# A nanobody against a Bacteroidota DUF3828 protein

The starting design was a 119-residue nanobody, modelled with its three binding loops, CDR1 to CDR3, against a largely helical face of a DUF3828 domain-containing protein from Bacteroidota. All structures and binding effects described here came from computation, not measurement. Residues are numbered sequentially along each chain, not by an antibody scheme.

Target: MKNLYLITLILIAFSCNDKKEEKDFNENDKLIIENKKEPKTENVLSEEKTKIQLEDTTSKTYVALKFINDYVANSNKMKEQIGIIEWVNSNQDVSQEFKGELTKMIGDAYESEPEYGLGFDPIFDAQDYPDDGFKLAEFDSISNYLTVEAKTWKGFVIKMKIKEVNNKWLVDGCGVINIPKNKQAQR

Starting nanobody: QVQLVESGGGLVQPGGSLRLSCAASGSILSIFGVGWYRQAPGEQRESVASMYSEGYTKYADSVKGRFTISRDNAKNTVALQMNSLKPEDTAVYYCHAFDVDSRSAERYWGQGTQVTVSS

Predicted complex (target, then binder):
């Protein structure tokens, strides 16, 4: 039983608020003070609501930006890079559906085109990539699609998709992986 | 670099069973795809069974339900269990592995093992 902690909080609020409120106010001052308290309470709730919206947007877009920029950093390692399959499968911010579709796409491509496979990077949706990374261009908070754009390569964009699984935002689509053809970047 | 060595080929009667095994010099767990190809005389080499990362497996239509690919991580081997064998399964069977990145693949082949299905 933890009721003792609650009694302590009541005593603190009781002693400070009651004495100052009665001493300093008449009937109009009481209304002004309650209005002032209500604006302060409303301002606190407004600030908390804004903070929650910023944290939600930051959480969603952060996972996508981290994914694509970490992939750029891996690709920049040249001969020392981790291959796309191992890199994606070891990533904890990627959905199981993303991992499975990538594996199927690459496997099927090499069965039909043994020499070349896909012939391009399915994450970048290209044979080459912006080596200084990406920034957010657009985010649709209803559909959870977003577009990232190269920091310096004008016109280079990638469509991405995120989803929430067990209160964690994951990358669920990028480039040609789990992105409908009509939403993919034009090349 | 991965080296692949097949074993388990031989002569078997129609309706019989045979198990091929492929030992690898490198870890098969780190390789994107492993599997089996076959080549009959006068034919092109064809994929028989493939096992990819994330549990994706693929079989030629002609062997579905009869052949099973499996991986033994403790022995670092890949196997092909072949049941209900037919004369048209007669071929040289090659163990195959490939490792891929976004722009290229390296393919590794064994030397092949003969499977003959005849009475």
């Amino acid at each position: 039983m933890k009721n003792l902690y609650l009694i302590t909080l009541i005593l603190i609020a009781f002693s400070c608020n009651d004495k100052k409120e009665e001493k300093d106010f008449n009937e109009n001052d009481k209304l002004i003070i309650e209005n002032k308290k209500e604006p302060k309470t409303e301002n606190v709730l407004s600030e908390e609501k804004t903070k929650i919206q910023l944290e939600d947007t930051t959480s969603k877009t952060y996972v996508a930006l981290k994914f694509i920029n970490d992939y750029v950093a891996n690709s920049n390692k040249m001969k020392e890079q981790i291959g796309i399959i191992e890199w994606v499968n070891s990533n904890q911010d990627v959905s199981q559906e993303f991992k499975g579709e990538l594996t199927k796409m690459i496997g099927d491509a090499y069965e039909s085109e043994p020499e070349y496979g896909l012939g391009f990077d399915p994450i970048f949706d290209a044979q080459d990539y912006p080596d200084d990374g990406f920034k957010l261009a657009e985010f649709d908070s209803i559909s959870n699609y977003l577009t990232v754009e190269a920091k310096t390569w004008k016109g280079f964009v990638i469509k991405m998709k995120i989803k929430e699984v067990n209160n964690k935002w994951l990358v669920d689509g990028c480039g040609v992986i789990n992105i409908p053809k009509n939403k993919q970047a034009q090349r | 670099q991965v080296q692949l060595v097949e074993s388990g080929g031989g002569l078997v009667q129609p309706g019989g069973s045979l198990r091929l095994s492929c030992a690898a010099s490198g870890s098969i767990l780190s390789i994107f795809g492993v599997g089996w190809y076959r080549q009959a005389p006068g034919e092109q080499r064809e994929s028989v069974a493939s096992m990819y990362s994330e549990g994706y497996t693929k079989y030629a239509d002609s062997v579905k339900g009869r052949f099973t690919i499996s991986r033994d991580n403790a022995k670092n081997t890949v196997a092909l269990q072949m049941n209900s064998l037919k004369p048209e399964d007669t071929a040289v069977y090659y163990c195959h592995a490939f490792d891929v990145d976004s722009r290229s693949a390296e393919r590794y082949w064994g030397q092949g093992t003969q499977v003959t299905v005849s009475s």

In CDR1, Phe32 lay against the target's Ile85, Thr103, Ile106 and Gly107. CDR2 supplied polar contacts: Ser50 and Tyr52 hydrogen-bonded to target Glu111, and Lys58 formed salt bridges with Asp108 and Glu111. In CDR3, Phe98, Val100 and Ala105 gathered around target Tyr110. Each mutant was built on, and compared with, the best design up to that point, called the reference.

## CDR3 and the edge of CDR2

The first mutant had tryptophan in place of Ala105, which rested on the target's Tyr110. It was expected to be a weaker binder. No reliable pose emerged, perhaps because a space suited to a methyl group could not take an indole ring.

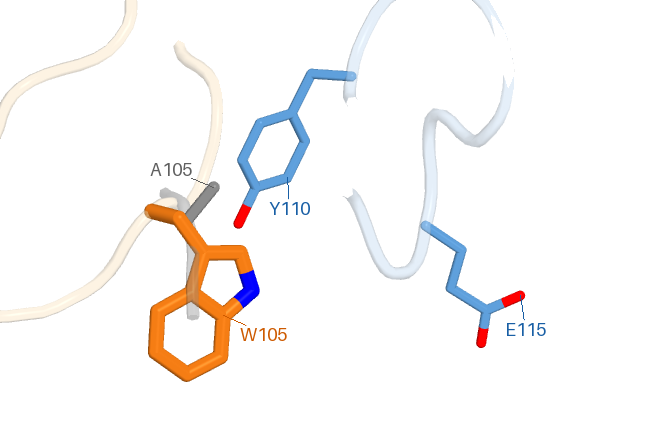
Tryptophan in place of Ala105, overlaid on the reference pose near target Tyr110 and Glu115, with the old side chain gray, the new one orange and target residues blue. These views use one predicted model apiece and draw its polar contacts as dashes; the discussion ignores those that don't recur across predictions.

Next came aspartate in place of Tyr56, with leucine in place of Arg103. Tyr56 lay against target Lys104 and Asp108 and hydrogen-bonded to the latter, while Arg103 had no stable partner. The calculation disfavored the pair and could not place the nanobody with confidence. Repulsion between the new aspartate and Asp108 was plausible, though neither mutation was tested alone.

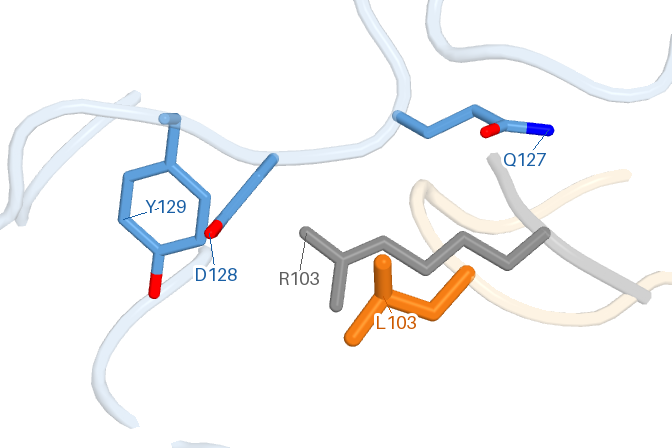
Leucine in place of Arg103, with target Gln127, Asp128 and Tyr129.

Another mutant combined glutamate in place of Asp101, which grazed target Gly83, with arginine in place of Ser102, which made no lasting contact. By the model, it was less likely to bind. Its pose was uncertain, leaving no contacts to explain why.

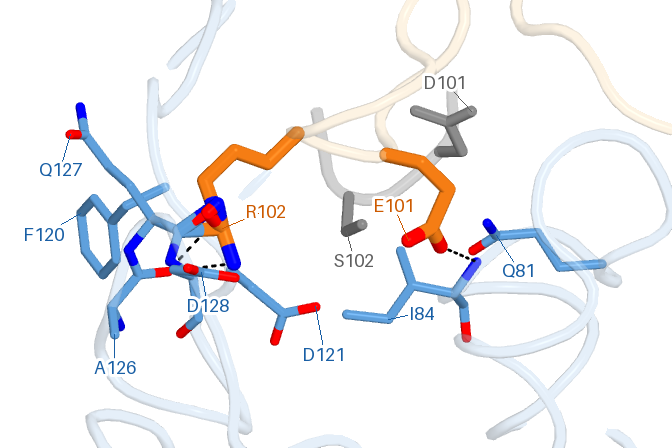
Glutamate in place of Asp101 and arginine in place of Ser102, with target residues including Ile84, Phe120, Asp121 and Asp128.

Leucine in place of Ser102 was then paired with tryptophan in place of Arg103. Neither original residue engaged the target consistently. The modelled interface improved, and this mutant became the reference. Leu102 settled against the target's Phe120, Asp121 and Pro122, and Trp103 against Gly119 and Phe120. Together, the hydrophobic side chains probably helped by covering a loop surface that their polar predecessors had left unused.

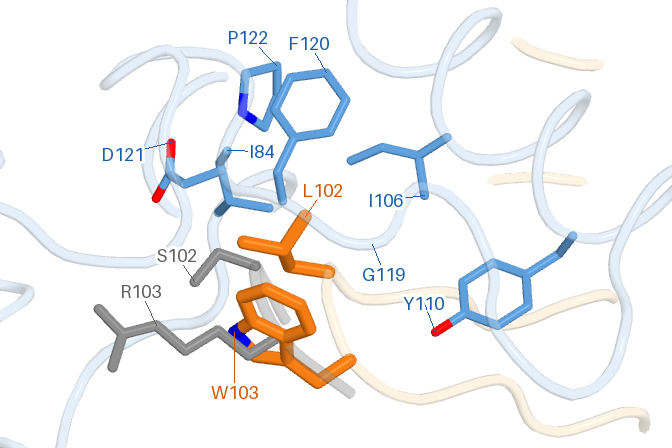
Leucine in place of Ser102 and tryptophan in place of Arg103, with target residues including Gly119, Phe120, Asp121 and Pro122.

## Side chains along CDR2 and CDR3

Isoleucine in place of Tyr56 changed the residue that still lay against target Lys104 and hydrogen-bonded to Asp108. The mutant was expected to be a much weaker binder, and it had no dependable pose. Isoleucine is hydrophobic but offers neither a flat ring nor a hydroxyl, and either loss could have mattered.

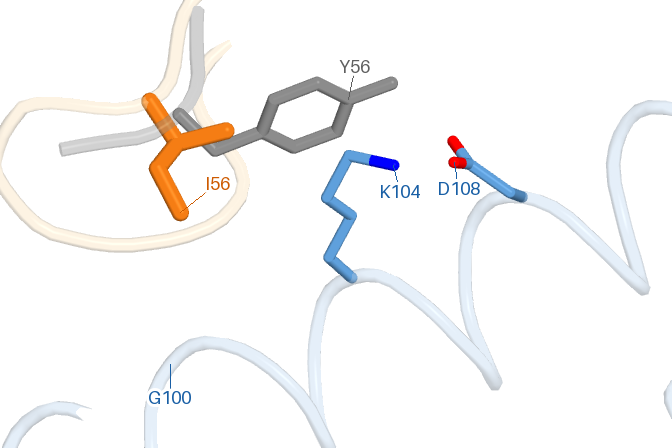
Isoleucine in place of Tyr56, overlaid on the reference pose near target Gly100, Lys104 and Asp108.

Threonine in place of Tyr56 put a hydroxyl on a short side chain at the same site beside Lys104 and Asp108. The calculation strongly disfavored it and again left the docking unresolved. A hydroxyl so close to the backbone presumably could not reach as far as tyrosine's.

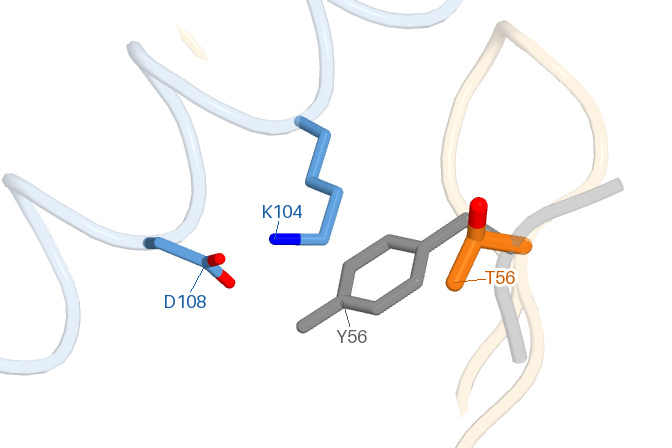
Threonine in place of Tyr56, overlaid on the reference pose near target Lys104 and Asp108.

In CDR3, glutamine in place of Asp101 accompanied valine in place of Leu102. Asp101 brushed target Gly83, Ile84 and Tyr110, and Leu102 covered Phe120, Asp121 and Pro122. The modelled interface deteriorated sharply, and no trustworthy arrangement was found. Valine may have been too short to reach the target loop, or losing the aspartate may have unsettled CDR3.

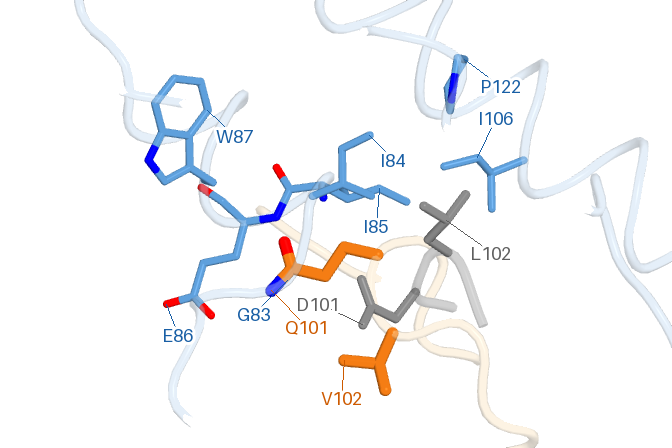
Glutamine in place of Asp101 and valine in place of Leu102, overlaid on the reference pose near target residues including Gly83, Ile84 and Pro122.

The next mutant carried histidine in place of Ser53 and tryptophan in place of Ser104. These serines lightly touched the target's Thr103 and Tyr110, respectively. The model judged it far less likely to bind and gave it no convincing placement. Crowding by either ring was possible, but the two effects could not be separated.

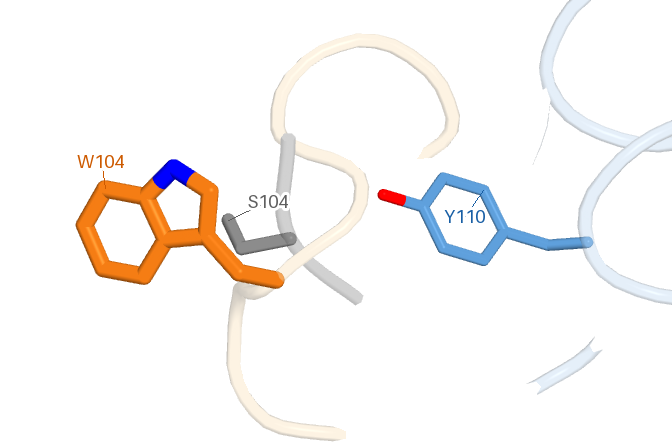
Tryptophan in place of Ser104, overlaid on the reference pose near target Tyr110.

Phenylalanine in place of Tyr56 kept the ring that lay against target Lys104 and Asp108 and removed only the hydroxyl. This mutant was strongly disfavored by the calculation, with no secure pose. Taken with the other replacements, it suggested that this reference needed a hydroxyl held at the full reach of a ring, probably to bond with Asp108.

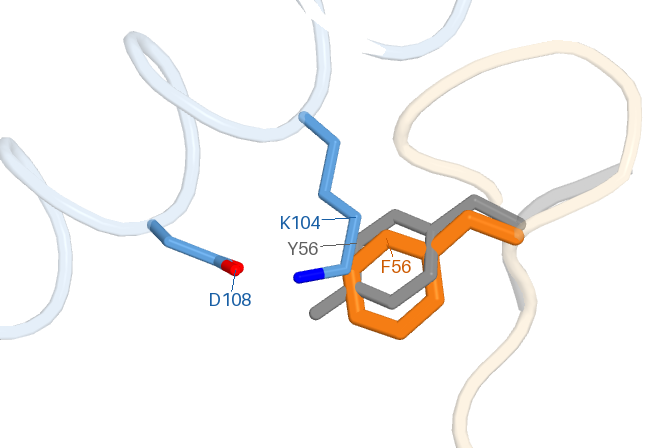
Phenylalanine in place of Tyr56, overlaid on the reference pose near target Lys104 and Asp108.

## CDR2 against the target helix

Asparagine in place of Glu54 altered a residue that, in the current reference, only skimmed target Gln96. The mutant was expected to be a much stronger binder and became the reference. Asn54 rested on target Thr103, and the binder's Tyr52 gained contact with Lys104 and hydrogen bonds to the side chain and backbone of Asp108. Meanwhile Tyr56 let go of Asp108, so that bond was not needed in every setting. The shorter, neutral residue seemed to let CDR2 sit more snugly against the helix.

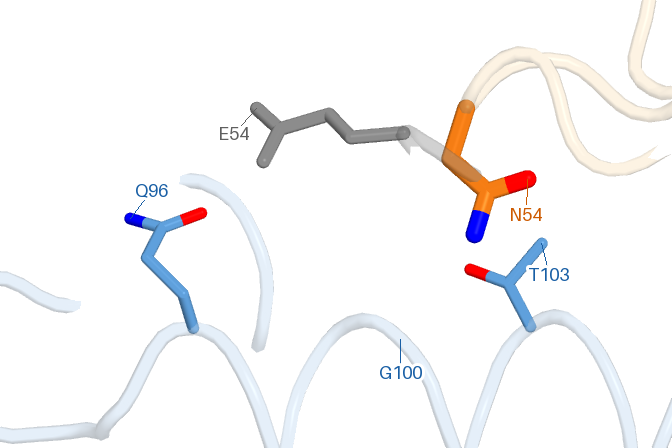
Asparagine in place of Glu54, with target Gln96, Gly100 and Thr103.

Histidine in place of Tyr52 followed. The tyrosine lay across target Thr103, Lys104, Gly107 and Glu111, hydrogen-bonding to Asp108, Glu111 and the helix backbone. By the model, binding became far less likely, and the nanobody's position was uncertain. The smaller imidazole probably could not both cover the surface left open by Gly107 and reach the acidic side chains.

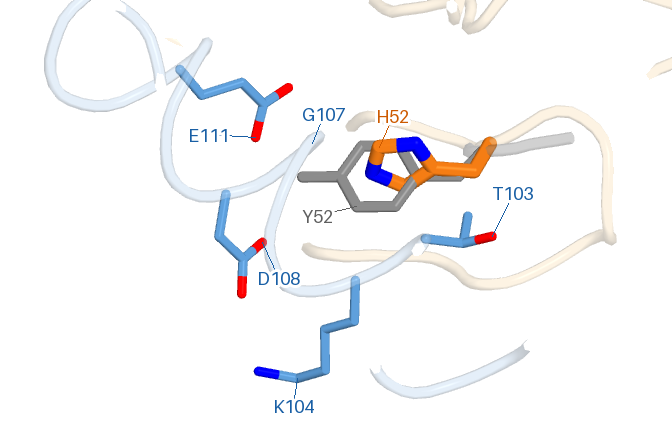
Histidine in place of Tyr52, overlaid on the reference pose near target Thr103, Lys104, Gly107, Asp108 and Glu111.

With tyrosine in place of Asn54, a large ring replaced the residue resting on target Thr103. The modelled interface deteriorated greatly. Tyr54 did find partners, hydrogen-bonding to Asn89 and lying against it and Lys99. However, the binder's Phe32 lost Ile106, Tyr52 lost Lys104, and Ser50 lost its bond to Glu111. The bulky side chain may have shifted the nanobody, gaining peripheral contacts at the expense of central ones.

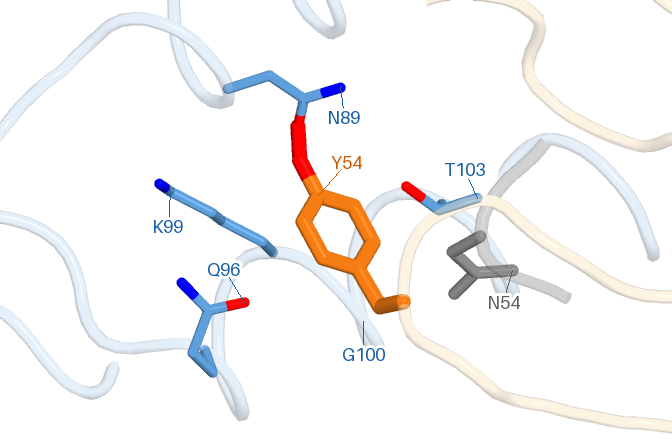
Tyrosine in place of Asn54, with target residues including Asn89, Lys99 and Thr103.

## The margins of the interface

Histidine in place of Arg107 changed a CDR3 residue that leaned on target Tyr110 and hydrogen-bonded both to it and to the backbone of Pro114. The calculation favored this mutant, which became the reference. His107 gave up the Tyr110 contacts but kept the backbone bond and stacked against Pro114. Elsewhere, the binder's Phe98 gained Gly107, while Phe32 lost Ile106. A compact ring may have suited the proline better than a long, flexible chain.

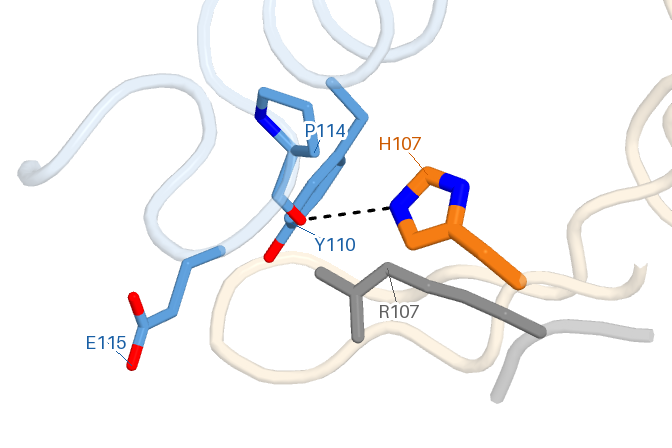
Histidine in place of Arg107, with target Tyr110, Pro114 and Glu115.

Serine in place of Leu29, in CDR1, came with glutamate in place of Ser53. Leu29 had no regular partner, and Ser53 just brushed target Thr103. The mutant was expected to be a stronger binder, and both mutations were kept. Ser29 stayed out of contact, and Glu53 only grazed Ile85 and Asn89. The binder's Val100 gained Ile106, while Asp101 lost Gly83 and a bond to the backbone of Ile84. These small shifts did not clearly explain the gain.

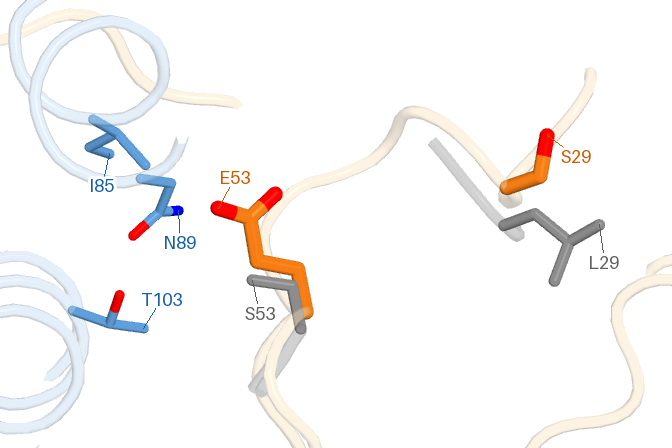
Glutamate in place of Ser53 and serine in place of Leu29, with target Ile85, Asn89 and Thr103.

Glutamate in place of Asn54 and arginine in place of Trp103 restored two starting residues. Asn54 had rested on target Thr103, and Trp103 on Gly119, Phe120 and Asp121. The modelled interface deteriorated, so the reference stood. Glu54 found no stable partner, and Arg103 bonded to Tyr110 only through its own backbone. Leu102 also lost Pro122, although Phe32 regained Ile106. Lost packing at either mutated site could have accounted for the decline.

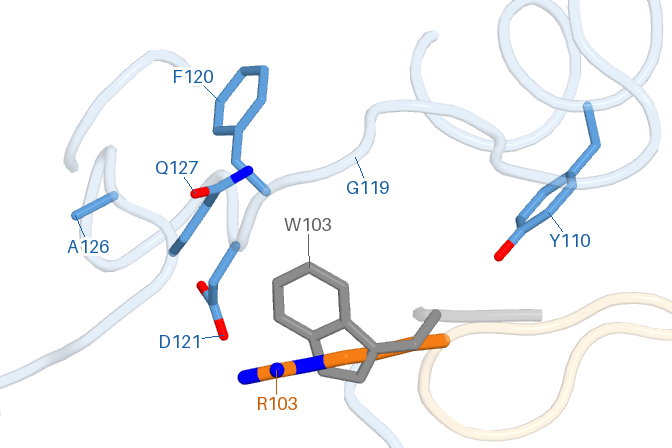
Arginine in place of Trp103, with target residues including Tyr110, Gly119, Phe120 and Asp121.

## The interface as a whole

The best design carried Ser29, Glu53, Asn54, Leu102, Trp103 and His107. It was expected to be a much stronger binder than the starting nanobody, and its interface was predicted with confidence.

Final nanobody: QVQLVESGGGLVQPGGSLRLSCAASGSISSIFGVGWYRQAPGEQRESVASMYENGYTKYADSVKGRFTISRDNAKNTVALQMNSLKPEDTAVYYCHAFDVDLWSAEHYWGQGTQVTVSS

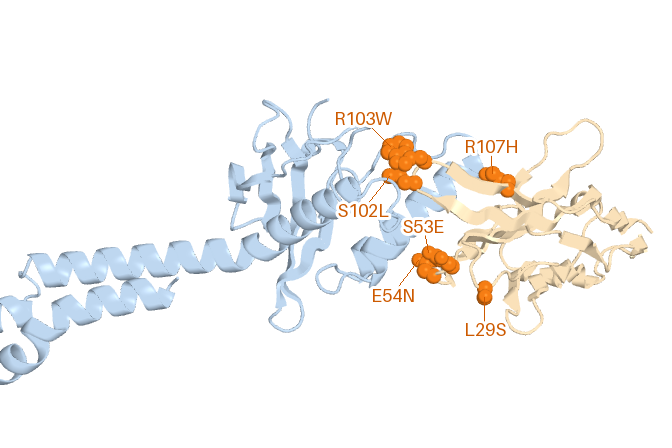
The final complex, with the target pale blue, the nanobody pale orange and side chains that differ from the start as orange spheres.

Along the target helix from Thr103 to Glu111, the predictions favored flat rings over the small Gly107 and polar partners for the acidic residues. The binder's Tyr52 supplied both. Phe32 and Phe98 added packing, Lys58 paired with Asp108 and Glu111, and Ser50 and framework Tyr37 bonded to Glu111. Position 54 did best with a short, neutral amide. Tyrosine was preferred at 56, although its replacements were all tested before Asn54 arrived.

Around the target's Tyr110, the models favored a close-fitting CDR3, with Phe98, Val100 and a small Ala105 against the ring and backbone hydrogen bonds from residues 101, 102 and 104. Beyond it, they favored the hydrophobic pair Leu102 and Trp103 on the target loop from Gly119 to Pro122, and His107 against Pro114.

The predictions argued against bulky rings at binder positions 54 and 105, glutamate at 54, and replacing Tyr52 or Tyr56. Changing Asp101, shortening Leu102 and enlarging Ser104 also called for caution, though each was disfavored only alongside another mutation.